# A minibinder and its variants against a PdaC domain protein

The target was a deacetylase PdaC domain-containing protein from Eubacteriales, and its partner a 75-residue minibinder. All structures and binding effects described here were computed, and none was measured.

Target sequence: MLKIEKSYIDEEYENLNCIIEYPVITNLNNNSFIEYINKKIYDDILIFKEVSEEEYMYSSYNTIILVDFKVHLNKNNIISISIIFSELYNSNKIINYINTYNFDLKRKRELLIEDIFNKAELINKNIDQKFYITKDYASIVFSSYENKDTCDIDEIKINFKDNESDISNYIKSYIME

Starting design: SRSWRREGFDLVFDFVSGKIDADEFRRQLAELIEAHGEDARKVLRRYIKVLIRDMEKEGEPSYREPIRVGKEFLQ

The starting design laid helices 1 and 3 across the target's strands and adjoining loops. On helix 1, R5 and R6 formed salt bridges with target E21 and D68, respectively, while F9 and F13 covered a hydrophobic patch including target I64, L66, L88 and I94. On helix 3, R46 paired with target D10 and E12, Y47 rested on target I19 and I64, and D54 hydrogen-bonded to target N62.

Each subsequent design mutated the binder that was then the running best.

## R to Y at position 2

When R to Y at position 2 was introduced, predicted binding improved. The arginine, in the binder's N-terminal loop, had made no steady contact. Tyrosine lay against target D68, F69, K70, S82 and I84 and hydrogen-bonded to S82, suggesting a surface suited to a ring with a polar tip. Binder S3 also switched its hydrogen bonding from target E21 to D68. The mutation was carried forward.

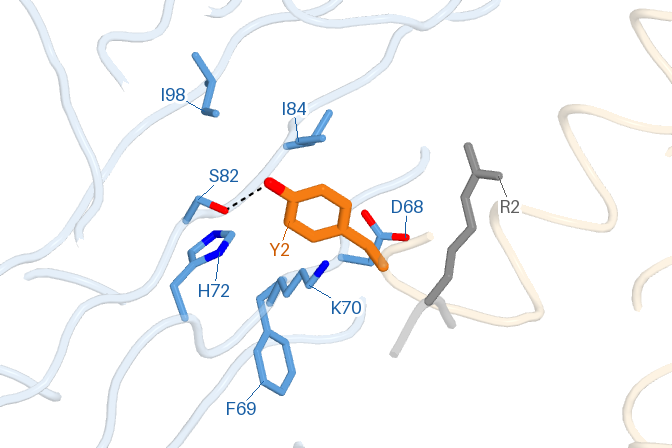
R to Y at position 2, with the old side chain gray, the new one orange, and target residues including D68, K70, S82 and I84 blue. Each close-up shows one of several predicted models, with close polar atoms joined by dashes; some don't hold up in repeat predictions, and the text doesn't count them.

## R to F at position 6

R to F at position 6 merited a look, because it greatly impaired modelled binding. From helix 1, arginine had packed against target L66 and I84, formed a salt bridge with D68 and hydrogen-bonded to S86. Phenylalanine can supply neither polar interaction, a likely cause of the loss, although the variant could not be placed reliably. R6 stayed.

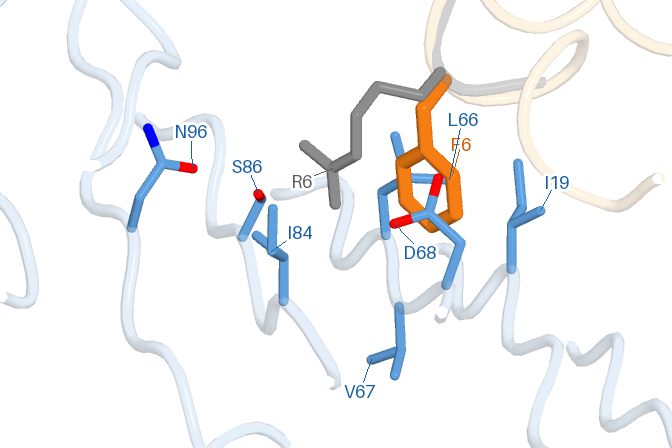
R to F at position 6, overlaid on the earlier design's pose near target L66, D68, I84 and S86.

## Y to N at position 2

The prediction for Y to N at position 2 was reduced affinity. Where tyrosine had spanned neighbouring target strands, asparagine only grazed target K70. The small amide apparently lacked the ring's reach and surface. A new hydrogen bond from binder R53 to the backbone of target E14 did not compensate, and Y2 was kept.

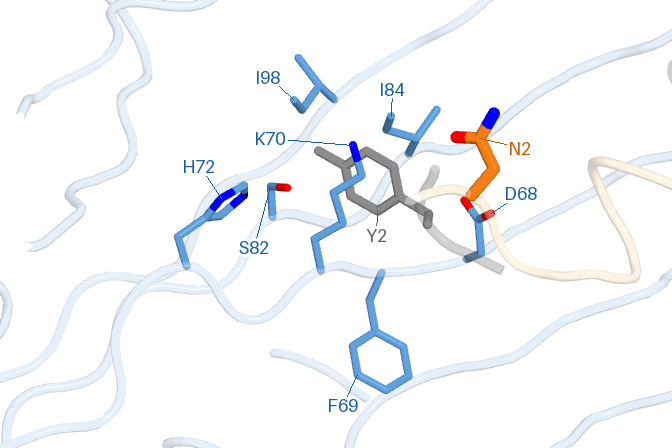
Y to N at position 2, beside target D68, K70, S82 and I84.

## K to E at position 19 and D to E at position 54

With K to E at position 19 and D to E at position 54, computed binding came out about equal to the running best. Binder loop residue 19 lost its contact with target D149. On helix 3, the longer E54 preserved the hydrogen bonds to target N62 and exchanged packing on Y61 for N90 and S91. Both mutations may have been tolerated, or their effects may have cancelled. Neither was retained.

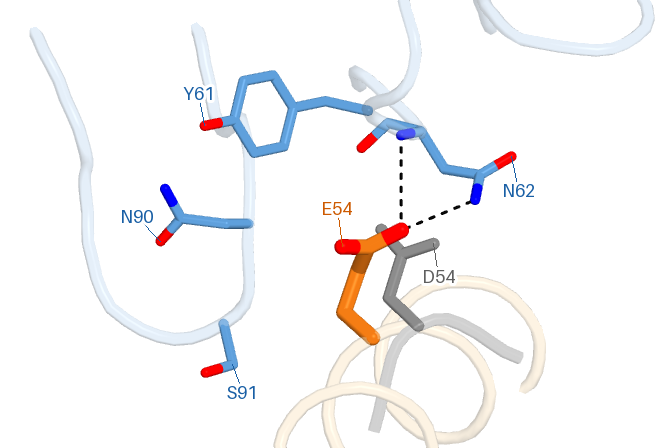
D to E at position 54, among target Y61, N62, N90 and S91.

## S to H at position 3

When S to H at position 3 entered the running best, predicted binding weakened sharply. This loop serine had held target D68 through both backbone and side-chain hydrogen bonds. A bulky imidazole may not fit so close an approach, but the variant gave no dependable pose to confirm this. S3 remained.

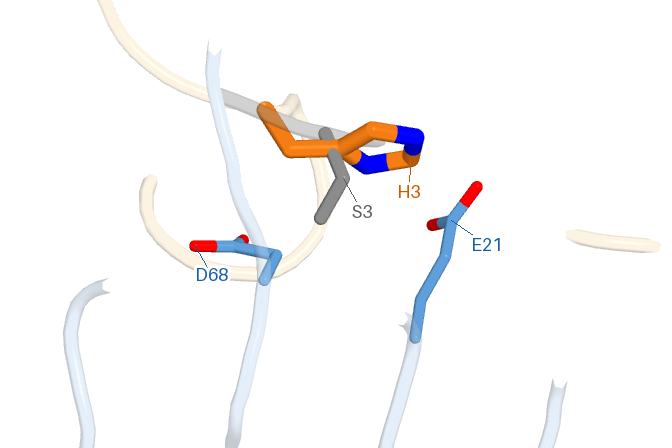
S to H at position 3, near target E21 and D68.

## K to R at position 19 and R to K at position 53

K to R at position 19 with R to K at position 53 merited a look, because the pair greatly improved modelled binding. Binder K19 had simply rested on target D149, whereas R19 hydrogen-bonded to its backbone and also reached T150. On helix 3, K53 packed against target N62, to which R53 had hydrogen-bonded. Binder F9 added contacts with target S86 and I94, and binder F13 with target T150.

Arginine's reach may have helped seat helix 1, but the two mutations' contributions could not be separated. Both were carried forward.

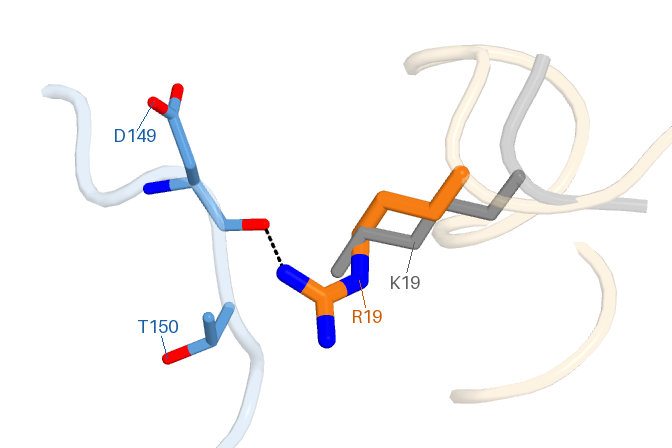
K to R at position 19, beside target D149 and T150.

## F to W at position 13

F to W at position 13 was predicted to be affinity-reducing. This helix 1 phenylalanine had nestled among target L88, N92, I94, D149, T150 and C151; tryptophan kept only I94. Binder R6 also lost its hydrogen bond to the backbone of target I84. The larger indole probably fitted poorly between strand and loops, and F13 was kept.

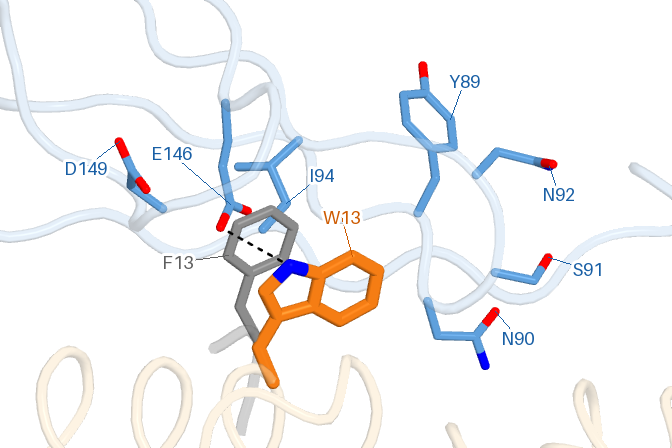
F to W at position 13, near target N92, I94 and D149.

## Y to H at position 63

With Y to H at position 63, computed binding came out weaker than for the running best. From helix 4, tyrosine had touched target S91 and hydrogen-bonded to N92. Histidine made no lasting contact, presumably being too short to reach that loop. A new salt bridge between binder R19 and target D149 did not offset the loss, so Y63 stayed.

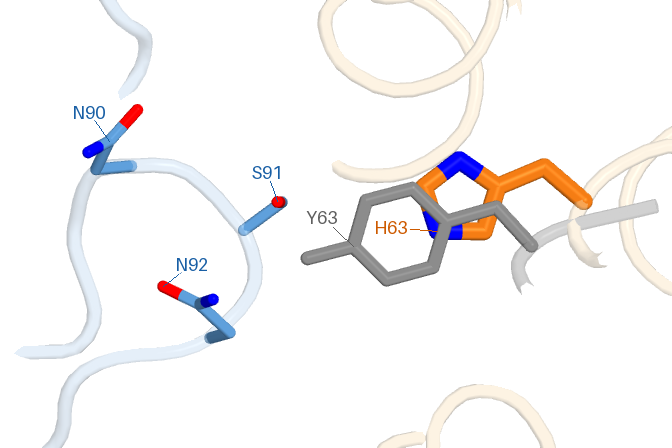
Y to H at position 63, beside target N90, S91 and N92.

## F to R at position 13 and R to H at position 19

When F to R at position 13 and R to H at position 19 were introduced together, predicted binding fell steeply. Binder R13 hydrogen-bonded to the backbones of target N92 and K148, but retained only I94 of phenylalanine's packing partners. Binder H19 still touched target D149, without the backbone hydrogen bond or the T150 contact. New polar bonds seemed a poor exchange for aromatic packing, though either mutation could have contributed. Both were dropped.

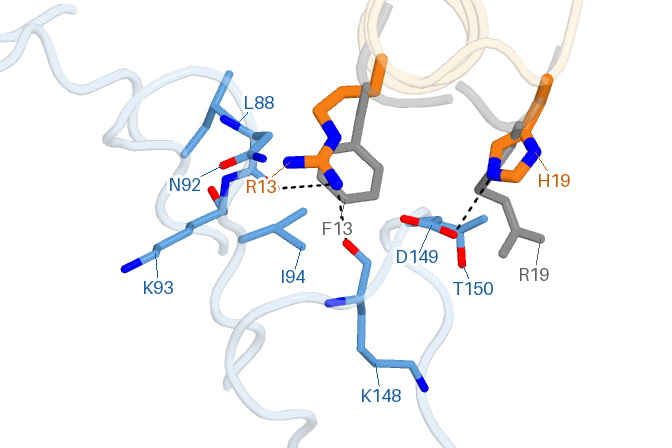
F to R at position 13 and R to H at position 19, with target N92, I94, K148 and D149.

## R to D at position 19

R to D at position 19 was of interest because it impaired modelled binding. Aspartate gave up arginine's contacts with target D149 and T150, and binder F13 lost target T150 and C151. A short carboxylate cannot donate arginine's hydrogen bond and may be repelled by target D149. The earlier glutamate here had shown no net cost, but it replaced a less engaged lysine and came with a second mutation. R19 was retained.

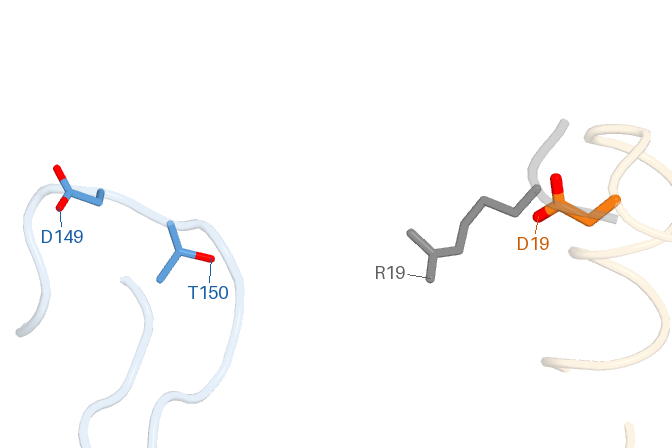
R to D at position 19, near target D149 and T150.

## Y to N at position 2, alongside R19 and K53

The prediction for Y to N at position 2, now in the binder carrying R19 and K53, was greatly reduced affinity. Asparagine hydrogen-bonded to target K70 but reproduced none of tyrosine's packing, and the backbone of binder S3 let go of target D68. In both backgrounds, the ring's broad contact appeared to matter. Y2 remained.

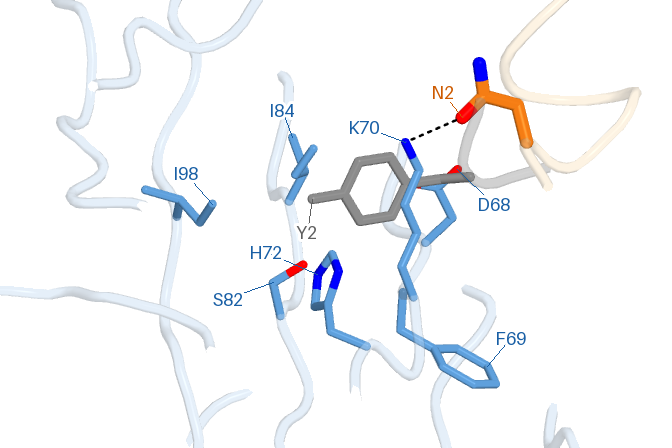
Y to N at position 2, with target D68, F69, K70, S82 and I84.

## R to F at position 6, alongside R19 and K53

With R to F at position 6 in this same background, computed binding came out far weaker than for the running best. Phenylalanine still packed against target L66, D68 and I84 and added C151. Gone, however, were the salt bridge to target D68 and the hydrogen bonds to S86 and the I84 backbone. Binder Y2 and S3 also lost contacts with target D68. Packing alone seemed insufficient at this site, and R6 was kept.

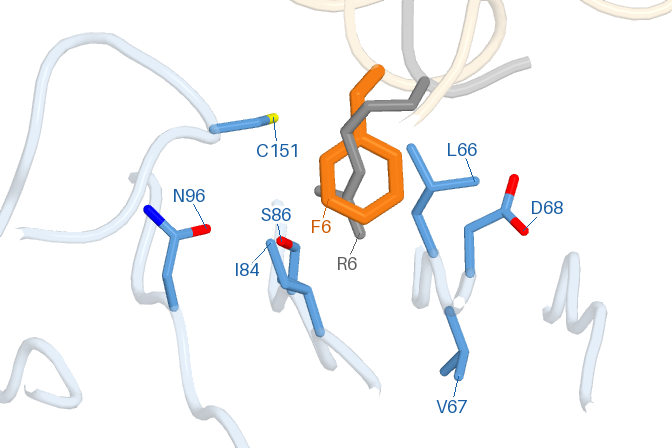
R to F at position 6, among target L66, D68, I84, S86 and C151.

## Y to M at position 2 and R to H at position 46

When Y to M at position 2 and R to H at position 46 were combined, predicted binding weakened greatly. Methionine lacks the ring and hydroxyl with which binder Y2 had met the target. On helix 3, R46 had paired with target D10 and hydrogen-bonded to N17 and the E11 backbone, a network that a shorter, mostly neutral histidine would be unlikely to sustain. No trustworthy pose emerged, and the loss could not be assigned to either mutation. Neither was kept.

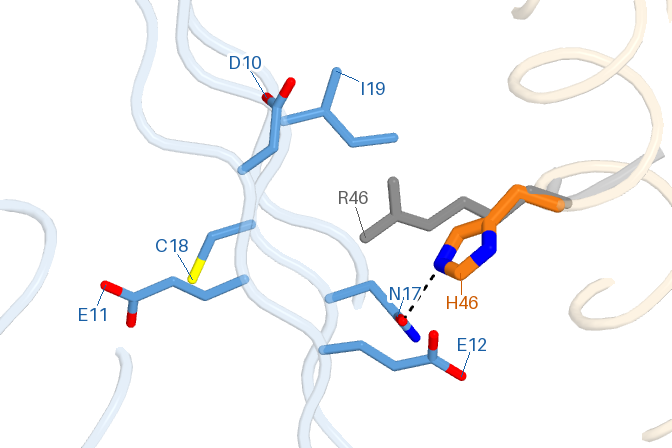
R to H at position 46, near target D10, E11, E12, N17 and I19.

## V to L at position 43

V to L at position 43 was of interest because it improved modelled binding. Valine, on helix 3, had made no steady target contact, whereas the longer leucine just brushed target I19. Meanwhile, binder R46 lost its hydrogen bond to the backbone of target E11. These small shifts did not clearly explain the gain. The mutation was carried forward.

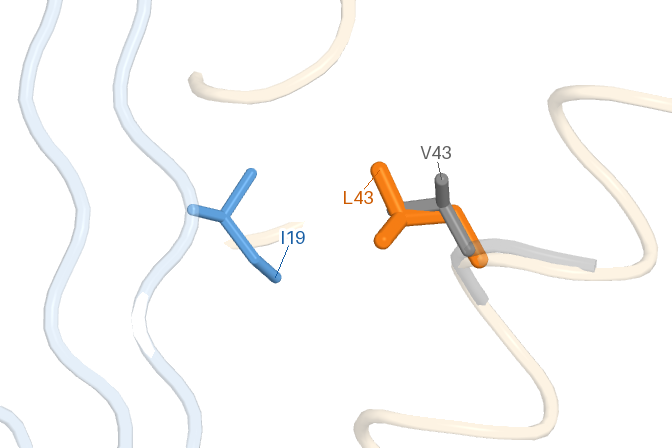
V to L at position 43, beside target I19.

## F to V at position 9 and D to L at position 54

F to V at position 9 with D to L at position 54 was predicted to be strongly affinity-reducing. On helix 1, F9 had covered target I64, L66, S86, L88 and I94, probably too wide a patch for valine. On helix 3, leucine's side chain could not replace aspartate's hydrogen bonds to target N62. The variant's placement was uncertain, and each mutation's share remained unknown. Both were discarded.

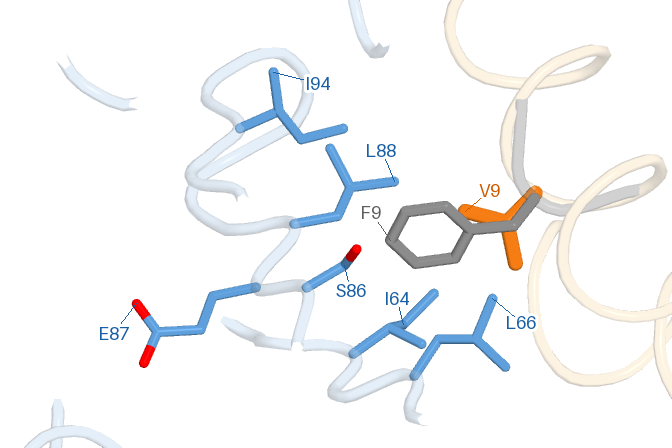
F to V at position 9, overlaid on the earlier design's pose near target I64, L66, S86, L88 and I94.

## The final design and what the target favors

The overall best design carried R to Y at position 2, K to R at position 19, V to L at position 43 and R to K at position 53. Its predicted binding was far stronger than the starting design's, and its interface was modelled with confidence.

Final design: SYSWRREGFDLVFDFVSGRIDADEFRRQLAELIEAHGEDARKLLRRYIKVLIKDMEKEGEPSYREPIRVGKEFLQ

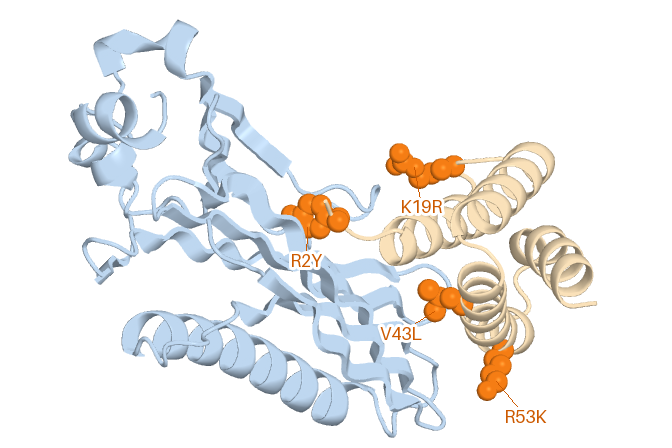
The final complex, with the target pale blue, the binder pale orange and side chains that differ from the start as orange spheres.

Around target D68, the predictions favored a binder with tyrosine at position 2, a small serine at 3, and arginine at 6 for its charge and hydrogen bonds. Binder phenylalanines at 9 and 13 covered the hydrophobic centre, and tyrosine at 63 reached target S91 and N92. Leucine was preferred to valine at binder position 43, for unclear reasons.

The favored binder also presented R46 to target D10 and a carboxylate at 54 to target N62, although these positions, like 9, were mutated only in pairs. Binder R19 and K53 were favored together, and arginine outperformed aspartate at 19, even though neither position made a steady contact in the final model.

The predictions argued against asparagine at binder position 2, histidine at 3 or 63, phenylalanine at 6 and tryptophan at 13. Overall, they favored closely fitted aromatic rings, bordered by side chains that complement the target's acidic and polar groups.